Thioredoxin and a nanobody, one substitution at a time

The target is thioredoxin, and the sequence used may be only one domain of it: MRIEILGTGCPKCKKLEENAVKAVEELEHVEVVKVEDMDKILSYGVMMTPALAIDGKVVSSGKVADVEEIEKLIERAKKWGRGRN

The starting binder is a nanobody, with residues numbered sequentially along the chain: QVQLQESGGGLVQAGGSLRLSCAASGNTDNIIRLGWYRQAPGKERELVASITSRGRTKYADSVKGRFTISRDNAKNTVYLQMNSLKPEDTAVYYCAAAELIRISENTYEILGFDYWGQGTQVTVSS

This is the structural model for those sequences.
Amino acid sequence: MRIEILGTGCPKCKKLEENAVKAVEELEHVEVVKVEDMDKILSYGVMMTPALAIDGKVVSSGKVADVEEIEKLIERAKKWGRGRN
Amino acid sequence: QVQLQESGGGLVQAGGSLRLSCAASGNTDNIIRLGWYRQAPGKERELVASITSRGRTKYADSVKGRFTISRDNAKNTVYLQMNSLKPEDTAVYYCAAAELIRISENTYEILGFDYWGQGTQVTVSS
């Protein structure tokens, strides 16, 4: 699983990164990636940072998702056929 | 870079209690999960309990209600309180730790449990 934090290092982006790291503490085989390059962020179709992507799909934008919300987004991502095997 | 040392194992009668301790030392700044595994002779190693740095716990079904994992965040020490012990709890108990690994400036990974103790024997007599 690949979790991407889309943002340029602002205080809200750092908070989202902290929350994402906490949300993945129970997981195995996970990457958490900071994406700070604006051209890359825009290529995701994101107009408002911070944003969160899971396995290449934007699941949150323009807000700082808390730890519990990110945990739920991760569980939803596991169920959407990409992890159904 | 991380050393784990278990203690508190021993021989106990069924229905009794033991408390296991595991001290983590060395470069512990990035430890995000601690846990207890056990392995009985001829069986695969199984998760008993785990606890995250923010206190989220998991338990094997076979120990729920009898075992309690806890940690002292200041000491990087994890405890396993084992109550109502049964002969089937007889095993070597291993402490394990998972690390948040920085693989580049912008990337972290969590692989699983990276560090293991040498184990402590728990024997429950009938």

No molecule described here has been made or tested; the structures are models, and every effect on binding is a prediction.

The first round makes one CDR3 substitution in the parent sequence, meaning the best design so far: Phe113Ile. The Phe113Ile variant's predicted grip on the target is no tighter or looser than before. Phe113 only brushes the target's Glu28, and Ile113 makes no steady contact at all. One nonpolar side chain replaces another at the margin, which probably explains why so little changes. The parent sequence stays as it is.

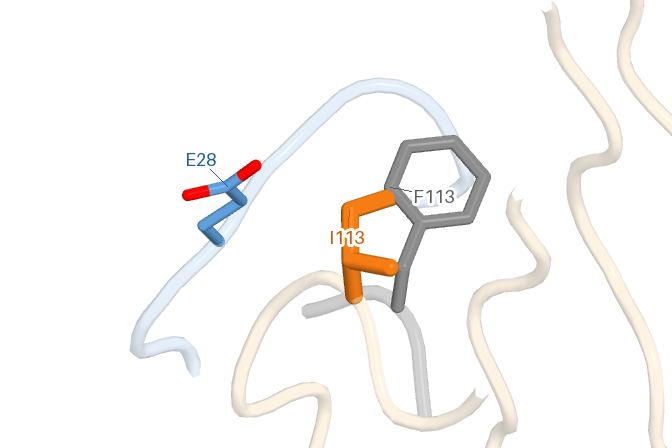
Phe113Ile beside the target's Glu28, with the old side chain in gray, the new one in orange and the target in blue. Throughout, dashed lines are the polar contacts of just the one model drawn; some don't hold up in repeat predictions, and the text doesn't count them.

The second round makes two substitutions in CDR2, Ser53Asp/Arg56Trp. This variant, set against the running best, is predicted to be a much weaker binder of the target. In the parent, Ser53 hydrogen-bonds to the target's Glu25 and Arg56 forms a salt bridge with its Glu71. The model finds no dependable placement for the variant, so its new contacts can't be read. Asp53 brings a negative charge towards Glu25, and Trp56 gives up a positive one near Glu71; either could be the cause. The parent is kept.

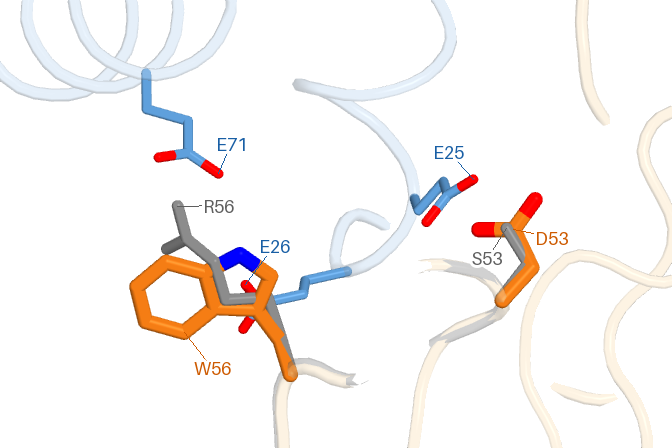
Ser53Asp and Arg56Trp near the target's Glu25, Glu26 and Glu71, with the variant laid onto the earlier design's pose.

The third round makes one substitution in CDR3, Glu109Arg. Were the binder to take on Glu109Arg, the expected result would be an improvement in binding. Glu109 lies only lightly against the target's Val30 and Glu31. Arg109 packs against Glu31 and forms a salt bridge with it. Replacing a like charge with an opposite one is the likely reason. Arg109 joins the parent sequence.

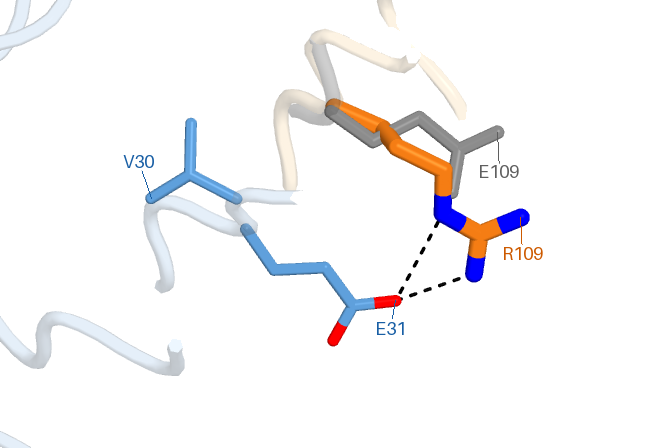
Glu109Arg beside the target's Val30 and Glu31.

The fourth round pairs a CDR1 substitution with one in CDR2, Arg33Tyr/Ser53Arg. With both installed, the binder is predicted to prove far inferior. Arg33's side chain hydrogen-bonds to the backbone of the target's Glu25, Glu26 and Leu27, packs on Glu26 and forms a salt bridge with Glu28. Ser53 hydrogen-bonds to Glu25. The variant's pose is too uncertain to show what replaces these contacts. Tyr33 lacks the positive charge that pairs with Glu28, a plausible cause, but the round can't separate the two changes. The parent stands.

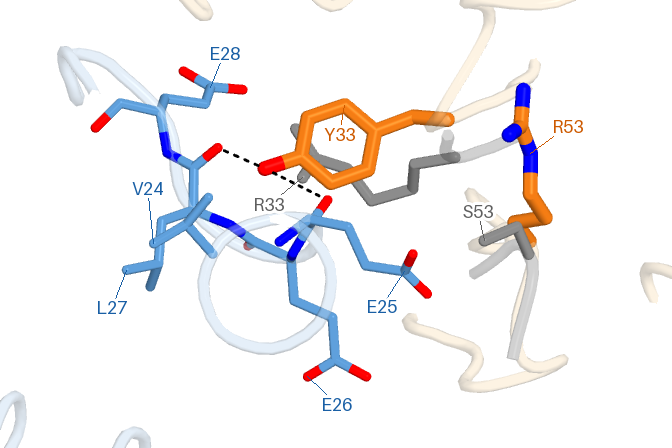
Arg33Tyr and Ser53Arg around the target's Val24, Glu25, Glu26, Leu27 and Glu28.

The fifth round substitutes one residue in CDR2 and one in CDR3, Thr52Arg/Asn106Trp. This variant's predicted grip on the target is far looser than before. Thr52 packs on the target's Glu25 and Glu26, while Asn106 packs on Lys34 and shares a backbone-to-backbone hydrogen bond with it. No trustworthy pose emerges for the variant. Both new side chains are much larger, so crowding is possible, though at which position is unknown. The parent is unchanged.

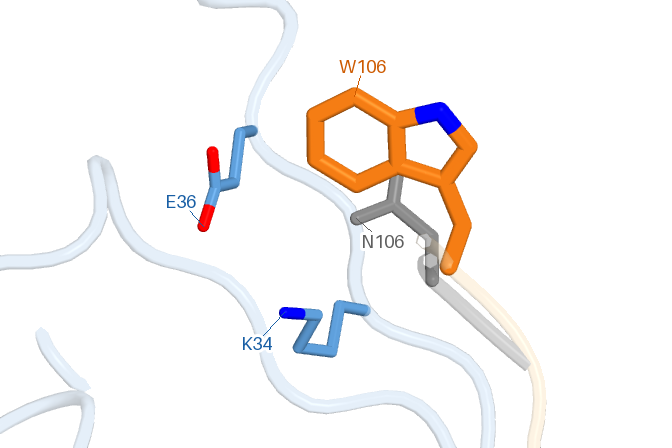
Asn106Trp near the target's Lys34 and Glu36.

The sixth round again spans CDR2 and CDR3, with Ser53Lys/Ile110Val. This variant, set against the running best, is predicted to be a stronger binder of the target. Ser53's hydrogen bond to Glu25 gives way to one made by the backbone of Lys53. Val110 keeps Ile110's backbone pairing with the target's His29 and Val30 but loses its packing on Val24, and the binder's Leu100 no longer packs on Val21. The contacts, fewer overall, don't explain the gain; a positive charge near Glu25 may contribute. Both substitutions are carried forward.

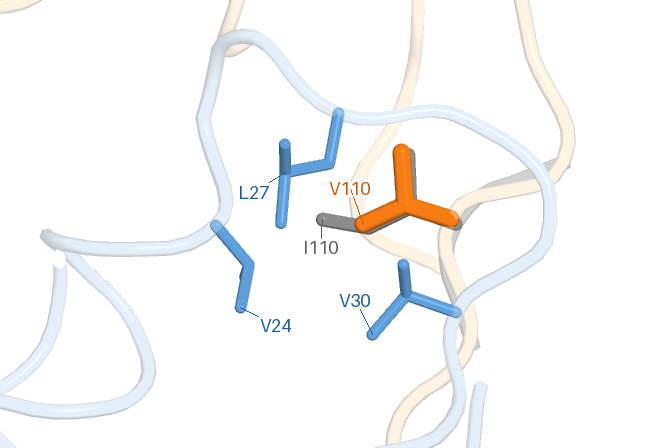
Ile110Val near the target's Val24, Leu27 and Val30.

The seventh round returns to CDR1 with a single substitution, Arg33Lys. Were the binder to take on Arg33Lys, the expected result would be a large loss of binding. Arg33 still has its hydrogen bonds to the backbone of Glu25, Glu26 and Leu27, its packing on Glu26 and its salt bridge with Glu28. For Lys33 the model settles on no clear arrangement. Lysine keeps the positive charge, so charge alone seems not to be enough here. Arg33 remains in the parent.

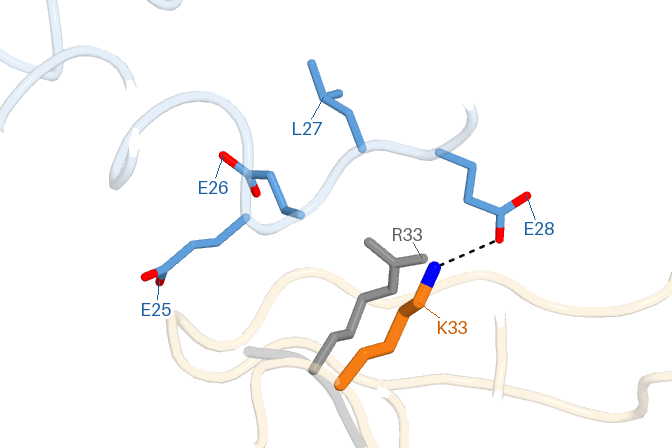
Arg33Lys around the target's Glu25, Glu26, Leu27 and Glu28.

The eighth round substitutes one residue in CDR1 and one in CDR3, Leu34Asn/Leu111Asn. With both installed, the binder is predicted to prove superior. Position 34 has no steady contact with the target before or after. Asn111 keeps Leu111's backbone pairing with His29 and adds a second hydrogen bond from its own backbone. Elsewhere, the binder's Arg54 gains a salt bridge with Glu25 but loses packing on Val67, and Lys53 loses its backbone hydrogen bond to Glu25. The new salt bridge may help, but the two substitutions' shares are unknown. Both enter the parent.

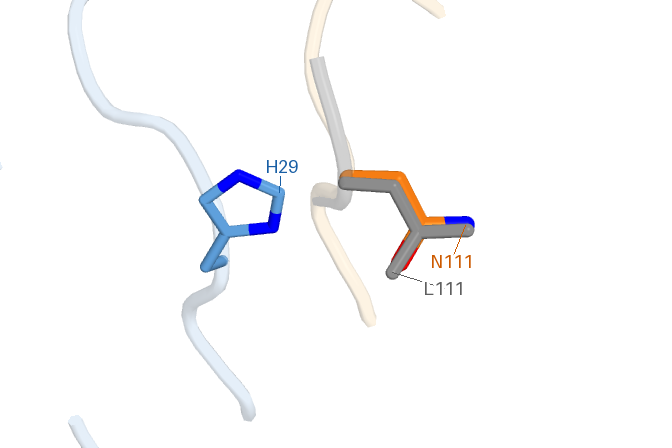
Leu111Asn beside the target's His29.

The ninth round makes two substitutions in CDR3, Leu100Pro/Arg102Tyr. This variant's predicted grip on the target is far looser than before. Leu100 packs on the target's Val21, and Arg102 sits close to Lys34, a like charge. Neither replacement holds a steady contact. Arg33 also loses its hydrogen bond to Glu26, and Arg54 its backbone hydrogen bond to Glu25 and its packing there. Losing the nonpolar contact with Val21 may matter, but the round doesn't isolate it. The parent is kept.

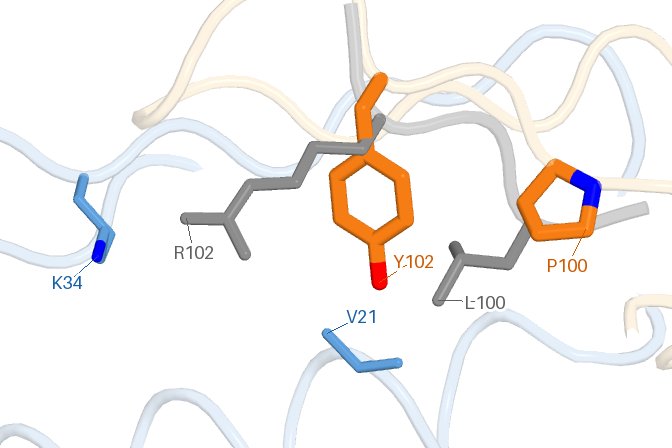
Leu100Pro and Arg102Tyr near the target's Val21 and Lys34.

The tenth round makes one substitution in each CDR, Arg33Lys/Arg56Met/Tyr108Asn. This variant, set against the running best, is predicted to be a much weaker binder of the target. Besides Arg33's contacts, the parent has Arg56 packing on Glu26 and bridging to Glu26 and Glu71. Tyr108 hydrogen-bonds to Glu17, packs on Val21 and pairs through its backbone with Val32. The variant has no reliable pose. Arg33Lys alone fared just as badly in an earlier parent, and Met56 also removes a positive charge, so several causes are possible. None of the three is adopted.

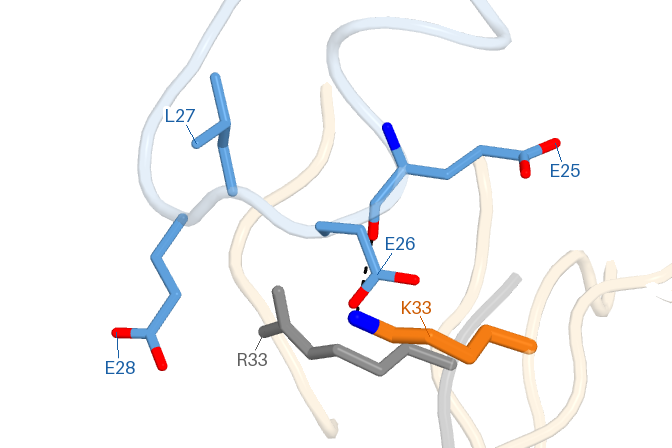
Arg33Lys, as part of this triple variant, around the target's Glu25, Glu26, Leu27 and Glu28.

The eleventh round revisits CDR3 with Phe113Tyr. Were the binder to take on Phe113Tyr, the expected result would be no change in binding. Phe113 has no steady contact in this parent, and Tyr113 merely grazes Glu28. The position probably lies too far out for an added hydroxyl to count. Phe113 stays.

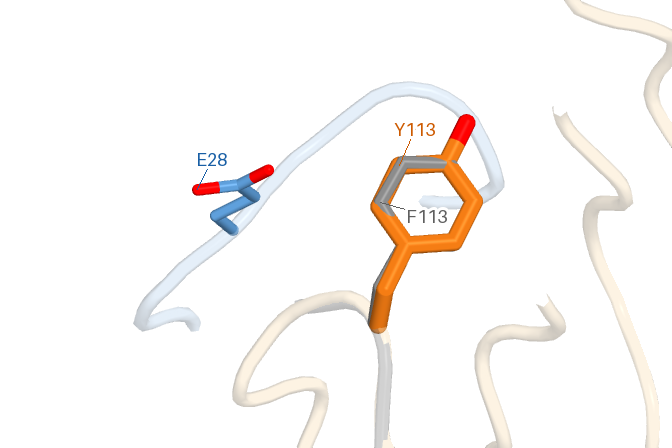
Phe113Tyr beside the target's Glu28.

The twelfth round substitutes one residue in CDR1 and one in CDR2, Arg33Val/Arg54Trp. With both installed, the binder is predicted to prove far inferior. Arg54 packs on the target's Lys22 and Glu25, hydrogen-bonds to Glu25 through its backbone, and bridges to Glu25 and Glu71. Arg33 holds its usual contacts. The variant can't be placed with confidence. Two positive charges facing glutamates disappear together, a likely reason for the loss. Both arginines remain.

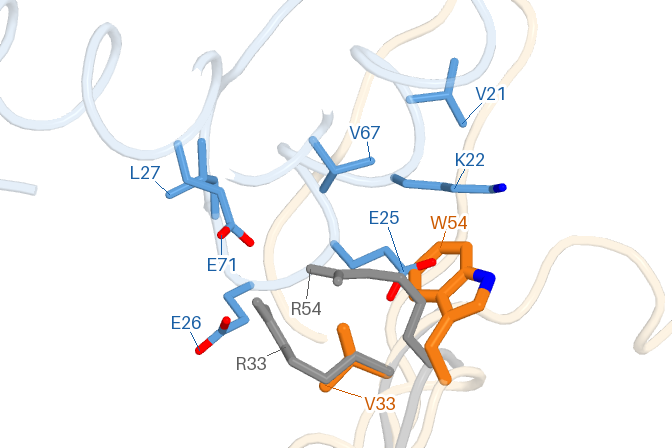
Arg33Val and Arg54Trp among the target's Val21, Lys22, Glu25, Glu26, Leu27, Val67 and Glu71, with the variant laid onto the earlier design's pose.

The thirteenth round makes two substitutions in CDR2 and one in CDR3, Thr52Ile/Lys58Arg/Asn106Tyr. This variant's predicted grip on the target is tighter than before. Ile52 packs on Glu25 and Glu26 as Thr52 does, and Arg58 keeps Lys58's salt bridge with Glu26. Tyr106 retains the backbone pairing and packing with Lys34 and reaches Glu36 as well. Arg54 gains a side-chain hydrogen bond to the backbone of Lys22 and packs on Val67. Tyr106's larger surface may help, though the three are not separated. All three are carried forward.

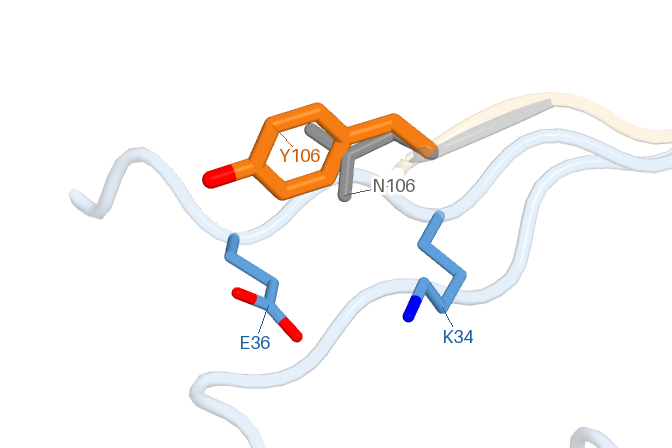
Asn106Tyr beside the target's Lys34 and Glu36.

The fourteenth round restores two earlier residues and changes a third, Ile52Thr/Tyr106Asn/Val110Thr. This variant, set against the running best, is predicted to be a much weaker binder of the target. Thr52 adds a hydrogen bond to Glu25, and Thr110 adds packing on Val24 and side-chain hydrogen bonds to the backbone of Leu27, His29 and Val30. The binder's Thr107 also packs on Val33. Against that, Asn106 loses Glu36, and Arg54 loses its salt bridge with Glu25, its hydrogen bond to Lys22 and its packing on Val67. Arg54's lost charge pairing may outweigh the gains. The parent holds.

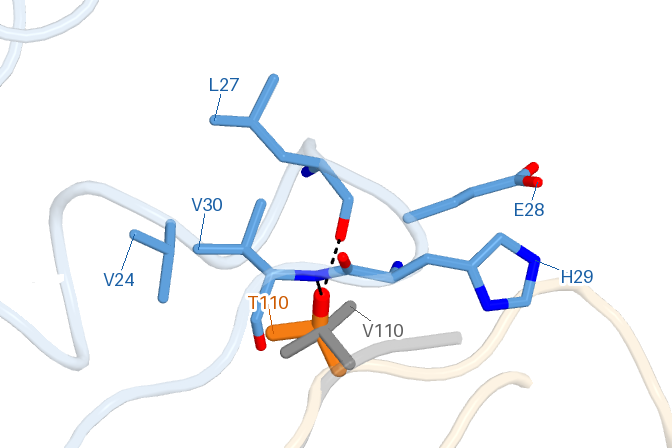
Val110Thr near the target's Val24, Leu27, Glu28, His29 and Val30.

The fifteenth round makes one substitution in CDR3, Arg109Phe. Were the binder to take on Arg109Phe, the expected result would be a loss of binding. Phe109 still packs on Glu31, but the salt bridge is gone. As the only substitution, it suggests that the positive charge matters here beyond mere contact. Arg109 stays.

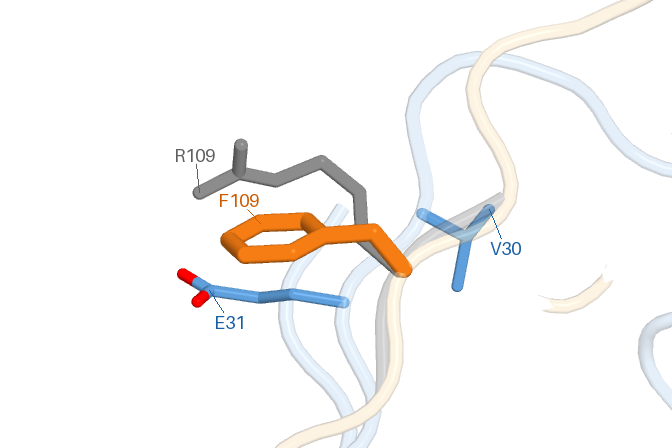
Arg109Phe beside the target's Val30 and Glu31.

The sixteenth round makes another single CDR3 substitution, Tyr108His. With Tyr108His installed, the binder is predicted to prove equivalent. Tyr108 hydrogen-bonds to Glu17 and packs on Glu17, Val21 and Val32; His108 keeps only the backbone pairing with Val32. Thr107 gains packing on Val33, and Arg102 no longer sits close to Lys34. These shifts may offset the lost contacts. Tyr108 remains in the parent.

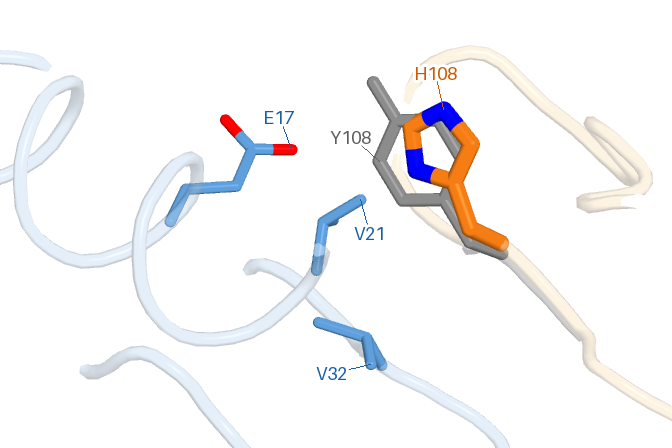
Tyr108His near the target's Glu17, Val21 and Val32.

The seventeenth round makes one substitution in CDR1, Arg33Asn. The Arg33Asn variant's predicted grip on the target is no tighter or looser than before. Arg33 hydrogen-bonds to the backbone of Glu26 and Leu27, packs on Glu26 and bridges to Glu28, whereas Asn33 only skims Glu25 and Glu26. Asn111 also loses its hydrogen bonds to His29. The contacts don't explain why binding should hold up. The parent keeps Arg33.

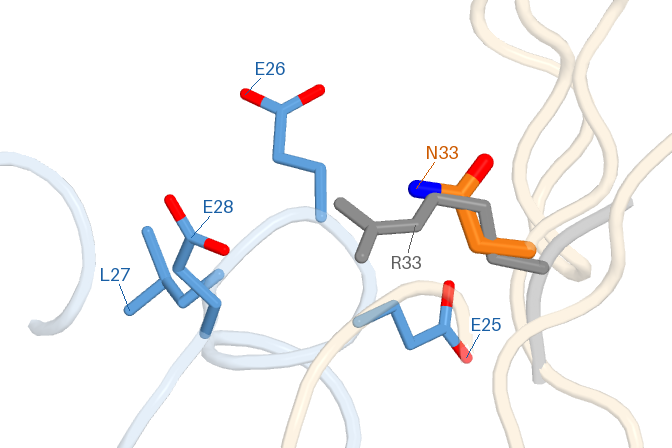
Arg33Asn around the target's Glu25, Glu26, Leu27 and Glu28.

The eighteenth round makes one substitution in CDR3, Tyr106Leu. This variant, set against the running best, is predicted to be an equivalent binder of the target. Leu106 keeps the backbone pairing with Lys34 and the packing on Lys34 and Glu36. An aromatic ring therefore seems unnecessary here. Tyr106 stays.

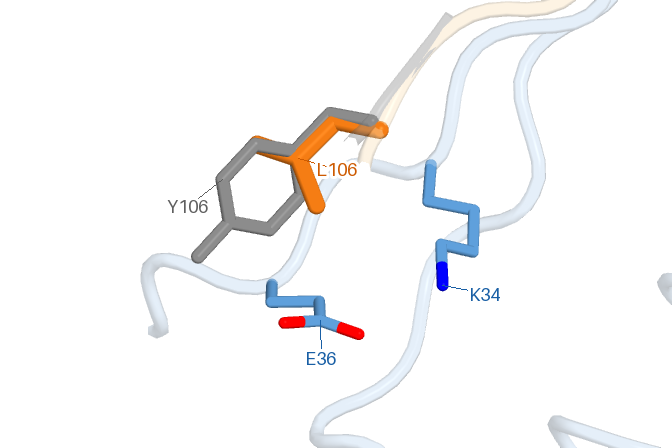
Tyr106Leu beside the target's Lys34 and Glu36.

The nineteenth round makes one substitution in each CDR, Arg33Asp/Arg56His/Glu105Leu. Were the binder to take on all three, the expected result would be a large loss of binding. Arg33 and Arg56 both bridge to target glutamates, and Glu105 hydrogen-bonds to Lys34 through its backbone. The variant's pose is unresolved. Asp33 would set a negative charge among glutamates, a likely contributor, but nothing isolates it. The parent is unchanged.

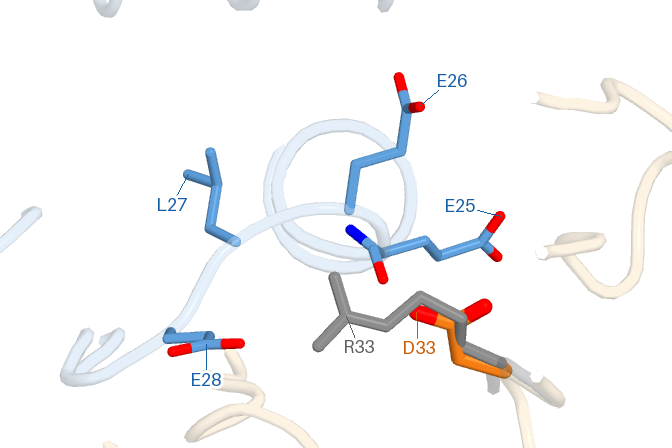
Arg33Asp around the target's Glu25, Glu26, Leu27 and Glu28, with the variant laid onto the earlier design's pose.

The best design overall is the parent that has stood since the thirteenth round. It carries Leu34Asn, Thr52Ile, Ser53Lys, Lys58Arg, Asn106Tyr, Glu109Arg, Ile110Val and Leu111Asn, and is predicted to bind far more strongly than the starting nanobody: QVQLQESGGGLVQAGGSLRLSCAASGNTDNIIRNGWYRQAPGKERELVASIIKRGRTRYADSVKGRFTISRDNAKNTVYLQMNSLKPEDTAVYYCAAAELIRISEYTYRVNGFDYWGQGTQVTVSS

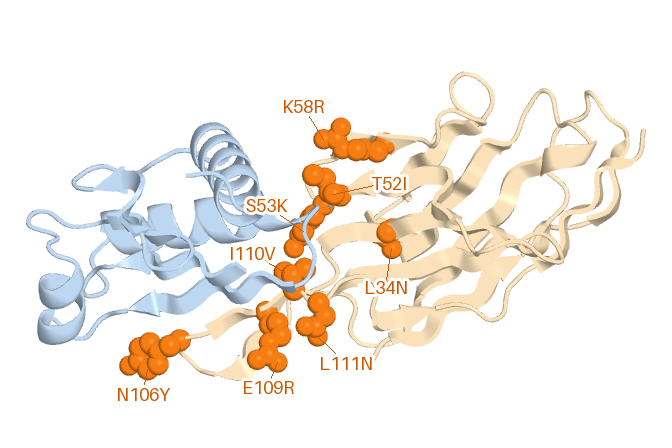
The whole final complex, with thioredoxin in pale blue, the nanobody in pale orange and the side chains that differ from the start as orange spheres.

This face of thioredoxin is rich in glutamates, and the predictions favor a binder that meets them with positive charge. The clearest case is position 109, where arginine beats both glutamate and phenylalanine in single substitutions. Arginines at 54, 56 and 58 also pair with glutamates; replacing 54 or 56 always accompanies a large predicted loss, though never alone. Lysine at 53 arrives in a favorable pair, while aspartate there belongs to a poor one.

Position 33 is less settled. Lysine alone is predicted to be much worse in an earlier parent, yet asparagine is neutral in the final one, so arginine is a sound choice but not a proven need.

In CDR3, position 106 favors a side chain that packs on Lys34 and Glu36, and tyrosine and leucine serve equally. Positions 108, 110 and 111 pair with the target through their backbones. Tyrosine and histidine are equivalent at 108, while valine at 110 and asparagine at 111 come from favorable pairs. Leucine at 100 offers nonpolar contact with Val21, and proline there is best avoided, though it was tried only alongside another change. Position 113 tolerates isoleucine or tyrosine and offers little to gain. Above all, the predictions advise against placing negative charge opposite the glutamates.